# Interface changes in a minibinder against a putative pterin-4-alpha-carbinolamine dehydratase

Target, a putative pterin-4-alpha-carbinolamine dehydratase: MTAQSQQKLSERKCAACSGQVEKLTAGEQLHLLDQLSEWSIENSHHLEKDYKFKNFKDALDWLNKIAEISEEENHHPDLYVGWGKVGIKIWTHKVDGLTTNDFILAAKIDQAENNKQ

Starting design, a 93-residue minibinder: DSISRYRKGNDIIYEFSRDGFLVLLRYSLKKKKLRVTVLIDDDDYEELMKRVEKRAEELKEEFKKNRGDVEKIKELMESFIEWVEDAFKKVKQ

This is the structural model for those sequences.
Amino acid sequence: MTAQSQQKLSERKCAACSGQVEKLTAGEQLHLLDQLSEWSIENSHHLEKDYKFKNFKDALDWLNKIAEISEEENHHPDLYVGWGKVGIKIWTHKVDGLTTNDFILAAKIDQAENNKQ
Amino acid sequence: DSISRYRKGNDIIYEFSRDGFLVLLRYSLKKKKLRVTVLIDDDDYEELMKRVEKRAEELKEEFKKNRGDVEKIKELMESFIEWVEDAFKKVKQ
């Protein structure tokens, strides 16, 4: 195992995309995906997760929480909101695919979801 | 050899992996749903990936009809992963 595999994804920090990020291989993506909760990889290109809520207000509240995390990490997903729904798509535009940063952001979003009390 | 079959918690997993083409079939016994993940290292596999995804969509109702029937679900997963292997071999010939 590498030193990176010893640290939880949610405890890591996204790296700047100034040429230090590389597109992950299929094996690397699968390994990291296994550490996430309910995310899928679509078209071998982006992470995706959908959420359901009782109403539009609850969906907006969750979307705003995701936005806070994204700003902290300086890594921004595509977000979709509808009545009672939030959709998230995460990828790294520079490589047109998935990097470790995408999985770090997804893990932090999972942690925020678990901390809703 | 290129196909792995195992359990992980409440999930049944069938995996095909060869030459940078990976298909993971994951059936949740708790949620009674199939999830299909296709990962490729080479854009030449993009059309094969789309074929697998289309096949997954075609099988969606069959998995739904048999939800909770573990032996039938395993039969469907076996048939699907074998189809994946055959489709891969045709691309590589």

The site on the target comprised a helical stretch (Ala26, Gly27, Gln29, Leu30 and Asp34), the strand residues Ser40 and Ile41, and the loop residues Thr25, Glu38, Trp39, Asn43 and Ser44. The binder met it with several strands, nearby loops and its first helix. All structures and binding outcomes described here were computed, and none was measured.

Each mutant was made from the best design so far, called the working design, and compared with it. Changes always refer to binder residues.

## Binder strands and loop facing the target helix

The first mutant combined Arg35Ile and Leu39His, both on strand 4. Arg35 had hydrogen-bonded to the backbone of target Trp39, and Leu39 had nestled among target Ala26, Gln29, Leu30 and Ile41. Next to the starting design, this mutant was predicted to bind far worse. No reliable complex could be modelled, and the starting design was retained. A polar ring may have suited the largely nonpolar patch poorly, although the effects of the two changes could not be separated.

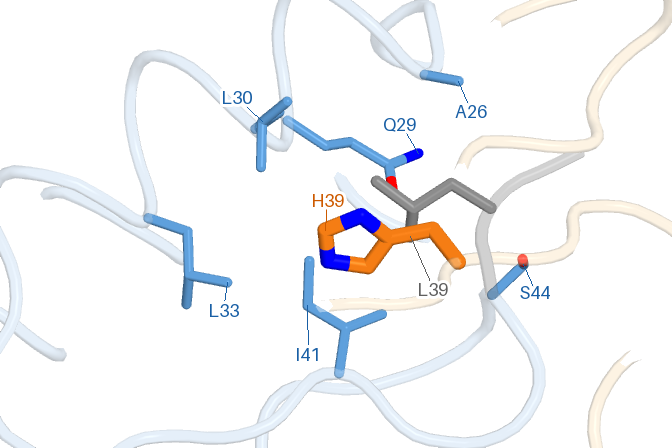
Leu39His is shown with target Ala26, Gln29, Leu30 and Ile41, with the old side chain in gray, the new one in orange and target residues in blue. Throughout, dashed lines are the polar contacts of just the one model drawn; only those that persist from model to model count as bonds in the text.

Leu22Phe was next paired with Asp41Asn. Leu22, on strand 3, had rested against target Leu30, while the loop residue Asp41 had touched target Thr25 and hydrogen-bonded to the backbone of target Ala26. The computed binding call for the pair was a large loss. The binder had no dependable placement, leaving no contacts to interpret. Crowding by the aromatic ring and removal of the aspartate's charge were both possible causes.

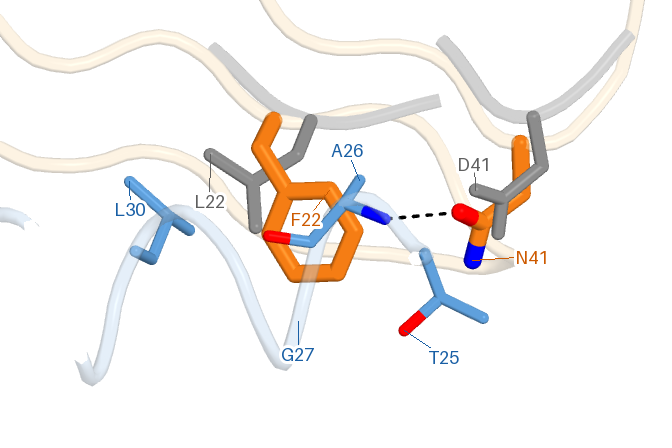
Asp41Asn and Leu22Phe are shown with target Thr25, Ala26, Gly27 and Leu30.

Leu22Ile altered the same neighbor of target Leu30, this time alone. Against the working design, it was predicted to win on binding, and it was carried forward. Ile22 lay against target Ala26 as well as Leu30, while binder Met49 lost its contact with target Ser44. Isoleucine is as large and as nonpolar as leucine but branches nearer the backbone, a shape that probably fitted this face of the helix more closely.

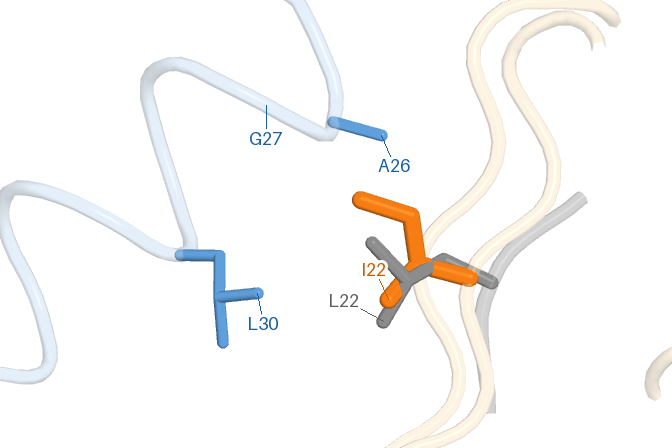
Leu22Ile is shown with target Ala26, Gly27 and Leu30.

Leu39Phe enlarged the side chain seated among target Ala26, Gln29, Leu30 and Ile41. With this change in place, the binder was expected to hold the target far more loosely. Modelling gave no trustworthy bound arrangement, and Leu39 stayed. Since phenylalanine is also hydrophobic, nonpolar character was evidently not enough. The space may have accommodated leucine but not a rigid ring, which would also fit the earlier histidine mutant.

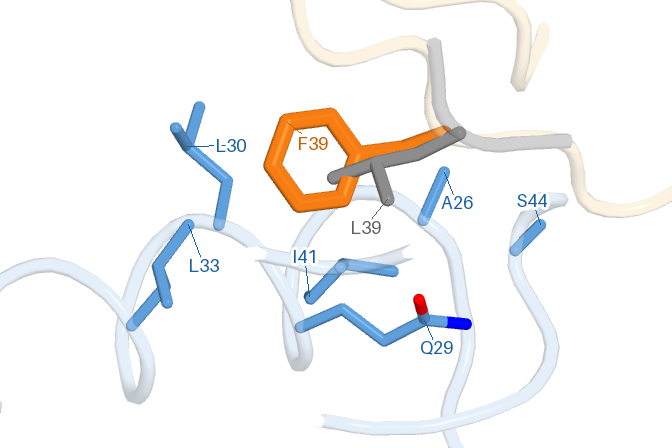
Leu39Phe is shown with target Ala26, Gln29, Leu30 and Ile41.

## Target Leu30, Asn43 and the acidic side chains

Glu15Ile, on strand 2, was combined with Glu53Gln, on helix 1. Glu15 had only grazed target Leu30, and Glu53 had made similarly faint contact with target Asn43. What the pair produced was tighter predicted binding, and both changes joined Ile22 in the working design. Ile15 now pressed against target Leu30, and Gln53 hydrogen-bonded to target Asn43. Elsewhere, binder Arg35 lost its bond to the backbone of target Trp39, and Asp41 lost some packing against target Ala26 while keeping its hydrogen bond. Matching a nonpolar side chain to leucine and an amide to asparagine could each have helped, but neither change was tested alone.

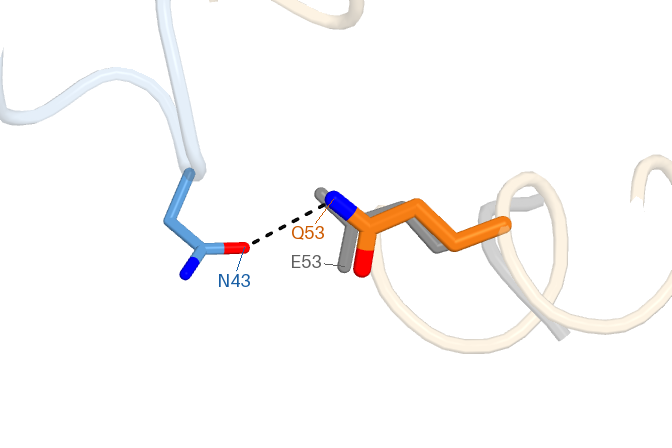
Glu53Gln is shown with target Asn43.

Lys31Ser shortened a loop residue that had formed a salt bridge with target Glu38. Next to the working design, the mutant was predicted to bind about equally well, and it was not adopted. Ser31 made no lasting contact with the target. The salt bridge therefore seemed to contribute little, as is common for ion pairs that compete with surrounding water.

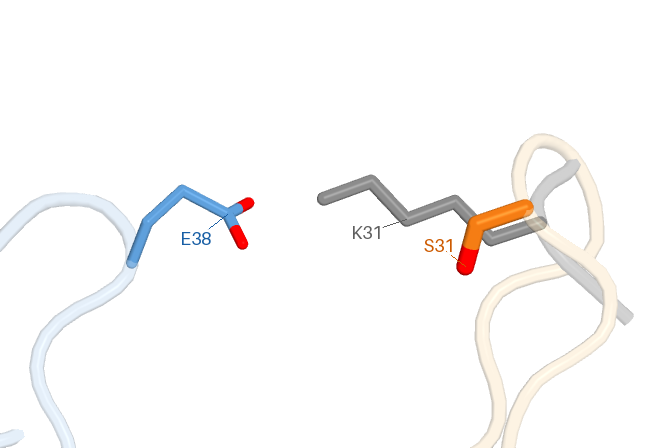
Lys31Ser is shown with target Glu38.

Lys8Pro and Gln53Asp were introduced together. Lys8, on strand 1, had formed a salt bridge with target Asp34, and Gln53 had hydrogen-bonded to target Asn43. The computed call on binding was a loss. Pro8 had no stable target contact, and Asp53 only brushed target Asn43. Proline may have disturbed the strand as well as removing the charge, and aspartate may have been too short to keep the hydrogen bond. Either could have accounted for the result.

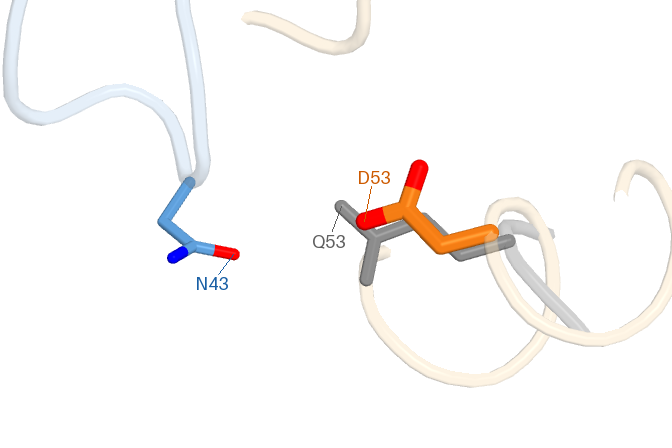
Gln53Asp is shown with target Asn43.

Lys8Arg exchanged the partner of target Asp34 for another basic residue. Against the working design, it likely tied on modelled binding, so lysine was retained. Arg8 formed the same salt bridge, suggesting that either long, positively charged side chain could serve here.

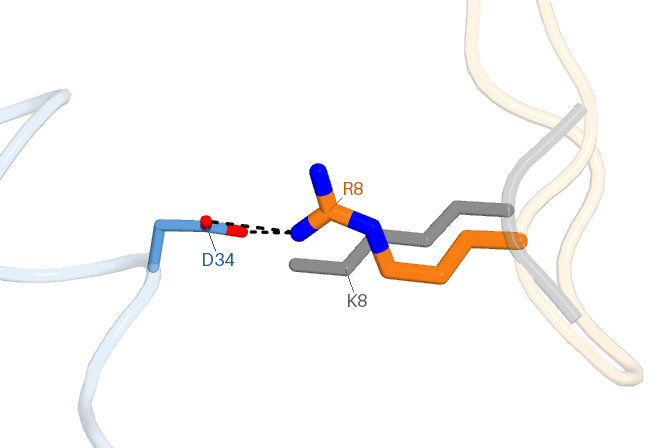
Lys8Arg is shown with target Asp34.

Lys31Leu put a nonpolar side chain in place of the lysine paired with target Glu38. With this change, the binder was expected to bind much as before. Leu31 found no steady partner on the target and was not kept. As with serine, the loss of this salt bridge appeared to cost little.

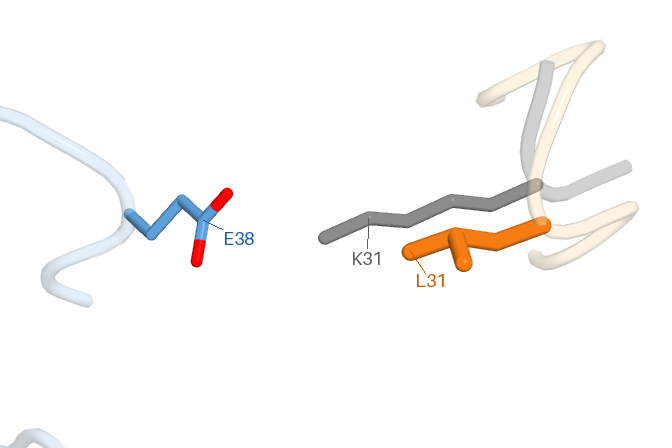
Lys31Leu is shown with target Glu38.

Arg7Gln was combined with Leu24Arg. Arg7, on strand 1, had made no sustained target contact, whereas Leu24, on strand 3, had leaned on target Leu30. What these changes produced was essentially unaltered predicted binding, and neither was carried forward. Gln7 likewise made no sustained contact. Arg24 still lay against target Leu30 and added a salt bridge to target Asp34, but binder Lys8 lost its own bridge to that aspartate, and binder Ile22 lost its contact with target Leu30. The new interaction seemed to replace existing ones without a net benefit.

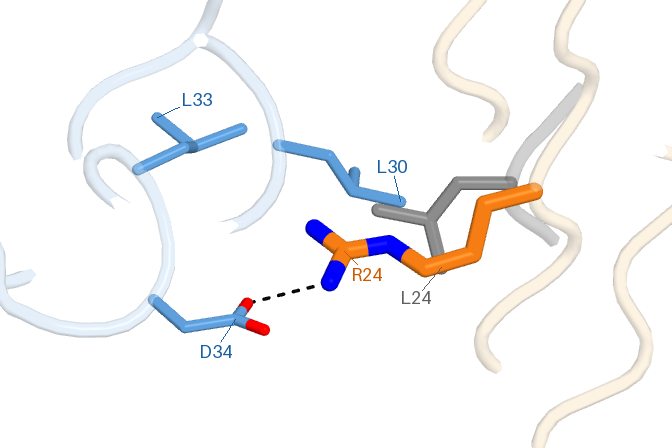
Leu24Arg is shown with target Leu30, Leu33 and Asp34.

## Binder strand 4 and the contact loops

Ile40Met changed a strand 4 residue whose backbone had hydrogen-bonded to target Ser44. Next to the working design, this mutant was computed to bind about as well, and Ile40 remained. Met40 kept the backbone bond and added packing against target Ser44, while binder Arg35 regained its bond to the backbone of target Trp39. These additions brought no evident gain, so the preserved main-chain bond may have been what mattered at this position.

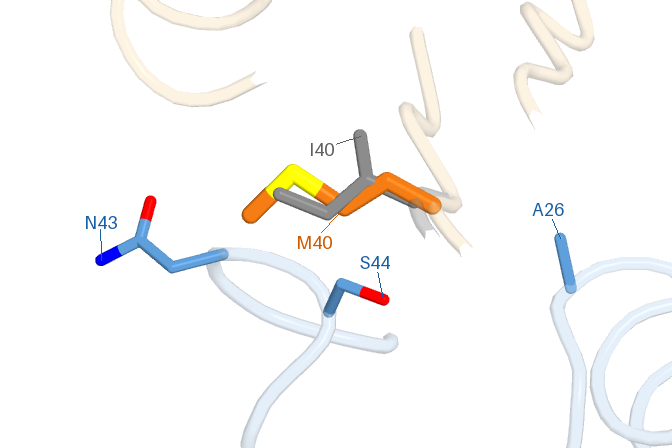
Ile40Met is shown with target Ala26, Asn43 and Ser44.

Lys31Gly removed the side chain that had reached target Glu38. The predicted binding call was no appreciable change, and the working design stood. Gly31 made no persistent contact with the target. Serine, leucine and glycine differ widely in size and flexibility, so their shared outcome suggested a permissive loop position.

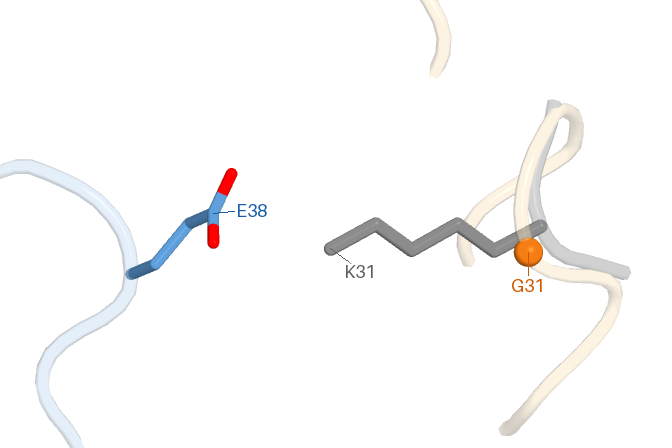
Lys31Gly is shown with target Glu38.

Asp41Met replaced the loop aspartate that had touched target Thr25 and bonded to the backbone of target Ala26. Against the working design, it was predicted to lose heavily on binding. Met41 lay against both target residues, but the hydrogen bond was gone. Backbone NH groups at the start of a helix lack partners within that helix and are well served by a carboxylate. Nonpolar contact apparently could not replace such an interaction at target Ala26.

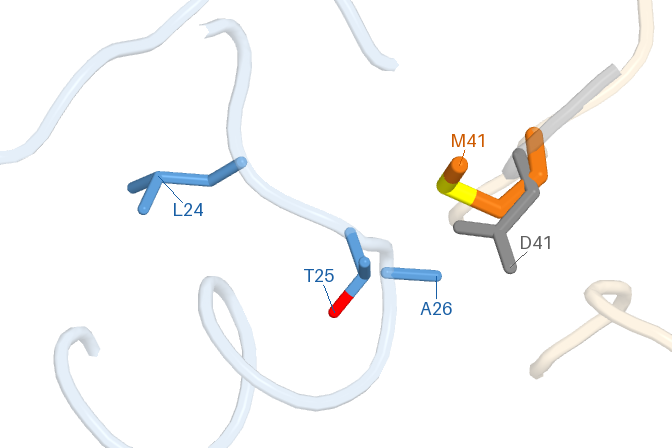
Asp41Met is shown with target Leu24, Thr25 and Ala26.

Asp41Met was then paired with Gln53Ser, changing the hydrogen-bond partners of both target Ala26 and target Asn43. With the pair in place, the binder was expected to bind far more loosely. No credible bound structure emerged. Asp41Met had been very damaging alone and could have explained this result, so the effect of the shorter serine remained unknown.

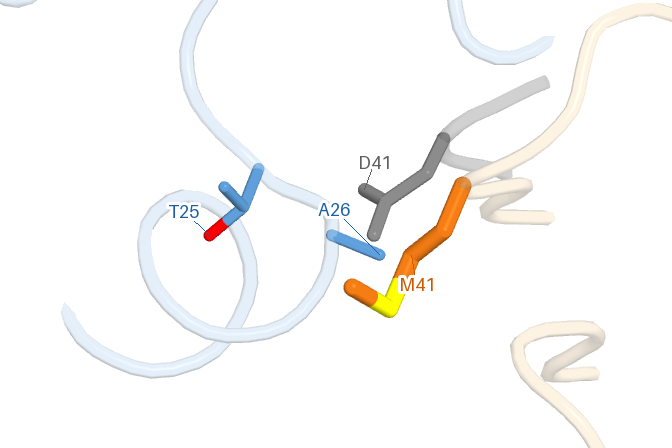
Asp41Met is shown with target Thr25 and Ala26.

## The target loop at Asn43 and Ser44

Met49Glu placed a charge on helix 1, where methionine had rested against target Asn43. What it produced was weaker predicted binding. Glu49 scarcely reached that asparagine, and binder Gln53 lost its hydrogen bond to it, although Asp41 regained packing against target Ala26. The flexible, uncharged methionine may have both covered target Asn43 and helped to position it for Gln53.

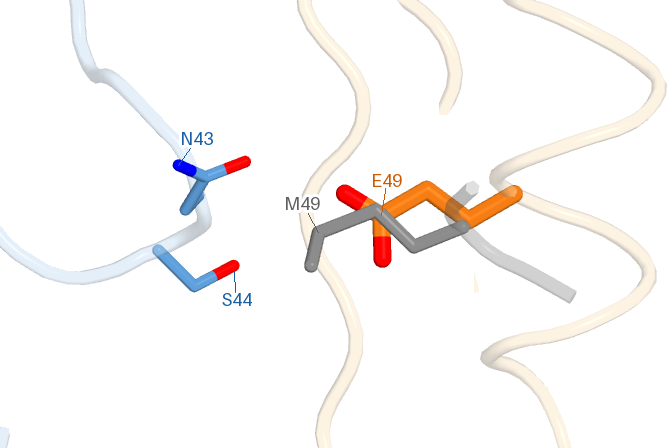
Met49Glu is shown with target Asn43 and Ser44.

Ile40Pro altered the strand 4 residue bonded through its backbone to target Ser44. Next to the working design, the mutant was modelled as binding far worse. Pro40 still touched target Ser44, and binder Asp41 gained packing against target Ala26, but the backbone hydrogen bond at position 40 disappeared. Proline has no amide hydrogen and fits poorly in strands, so it probably disrupted the main-chain pairing that methionine had preserved.

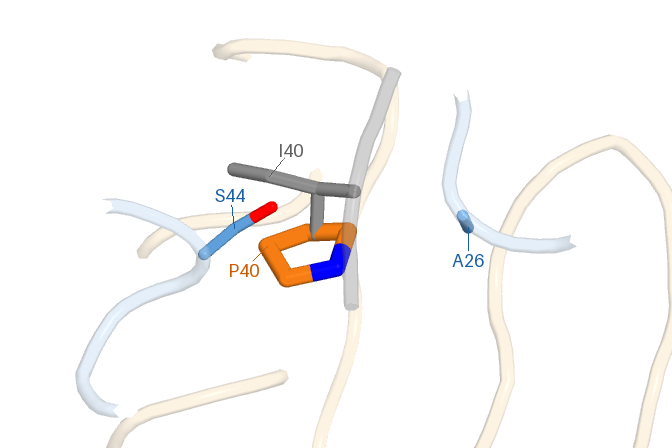
Ile40Pro is shown with target Ala26 and Ser44.

Arg35Gly was combined with Met49Arg. In the working design, Arg35 lay against target Ser40 and Met49 against target Asn43. The computed binding call was a loss. Gly35 had no regular target contact, whereas Arg49 stayed against target Asn43 and hydrogen-bonded to its backbone. Binder Asp41 also gained packing against target Ala26. Glycine may have loosened strand 4 enough to outweigh these additions, but a cost from the charge at position 49 could not be excluded.

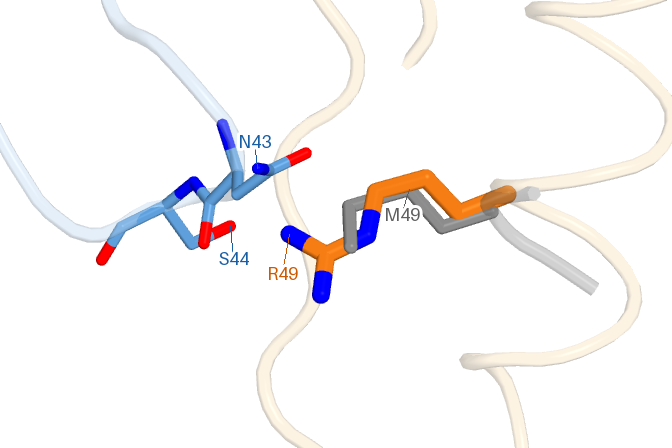
Met49Arg is shown with target Asn43 and Ser44.

Lys31Tyr and Ile40Tyr replaced the salt-bridge partner of target Glu38 and the backbone partner of target Ser44. With both tyrosines present, the binder was predicted to hold the target more loosely. Tyr31 only skimmed target Glu38, and Tyr40 touched target Ser44 without the backbone bond. Binder Met49 and Gln53 both lost their interactions with target Asn43. Given the earlier tolerance at position 31, a bulky ring at position 40 displacing the binder from this loop was the likelier cause, though it was not tested alone.

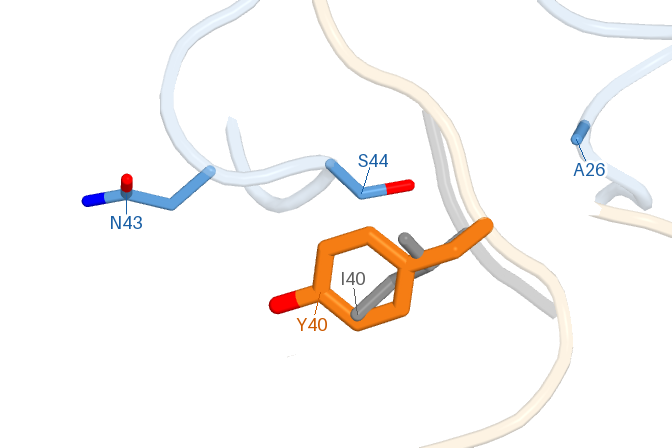
Ile40Tyr is shown with target Ala26, Asn43 and Ser44.

## The helix face at target Ala26 and Leu30

Ile15Val was paired with Ile22Lys. Both isoleucines had contacted target Leu30, and Ile22 had also covered target Ala26. What the pair produced was much weaker predicted binding. The shorter Val15 hardly reached target Leu30, while Lys22 stretched along target Ala26, Gly27 and Leu30. Placing a charge on this nonpolar surface was probably costly despite the broad contact, and reduced packing at position 15 may have contributed as well.

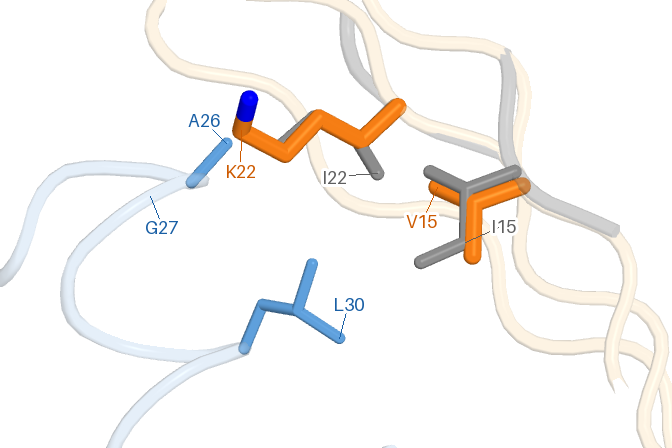
Ile22Lys and Ile15Val are shown with target Ala26, Gly27 and Leu30.

## The interface as a whole

The best design carried Glu15Ile, Leu22Ile and Glu53Gln. It was predicted to bind far better than the starting design, and its interface was modelled with confidence.

Final design: DSISRYRKGNDIIYIFSRDGFIVLLRYSLKKKKLRVTVLIDDDDYEELMKRVQKRAEELKEEFKKNRGDVEKIKELMESFIEWVEDAFKKVKQ

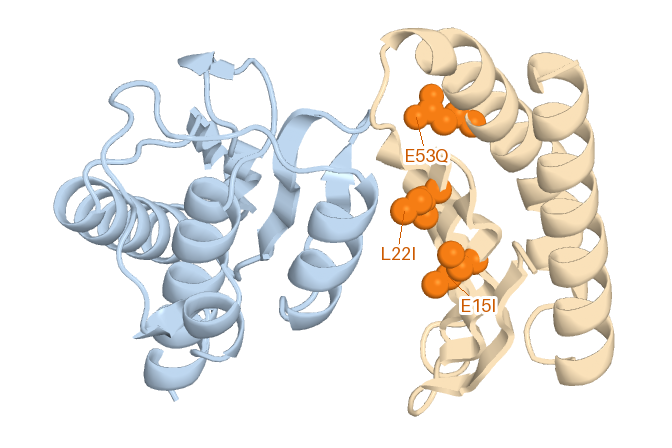
The whole final complex is shown with the target in pale blue, the binder in pale orange and the side chains that differ from the start as orange spheres.

The predictions favored an aliphatic surface around target Ala26 and Leu30, supplied by binder Ile15, Ile22, Leu24 and Leu39. Shape appeared to matter along with hydrophobicity, since isoleucine was preferred to leucine at position 22 and leucine was strongly preferred to phenylalanine at position 39. Beside this patch, they favored Asp41 for its bond to the backbone of target Ala26, and isoleucine or methionine at position 40, which preserved the main-chain bond to target Ser44. At target Asn43, the favored arrangement was uncharged, with Met49 providing packing and Gln53 a hydrogen bond.

The salt-bridge positions allowed more freedom. Lysine or arginine at binder position 8 served target Asp34, and position 31 did not need to pair with target Glu38. The predictions argued directly against phenylalanine at 39, proline at 40, methionine at 41 and glutamate at 49. On the less certain evidence of paired changes, they also discouraged rings at 22 and 40, histidine at 39, lysine at 22, asparagine at 41, aspartate at 53, and proline or glycine in the contacting strands.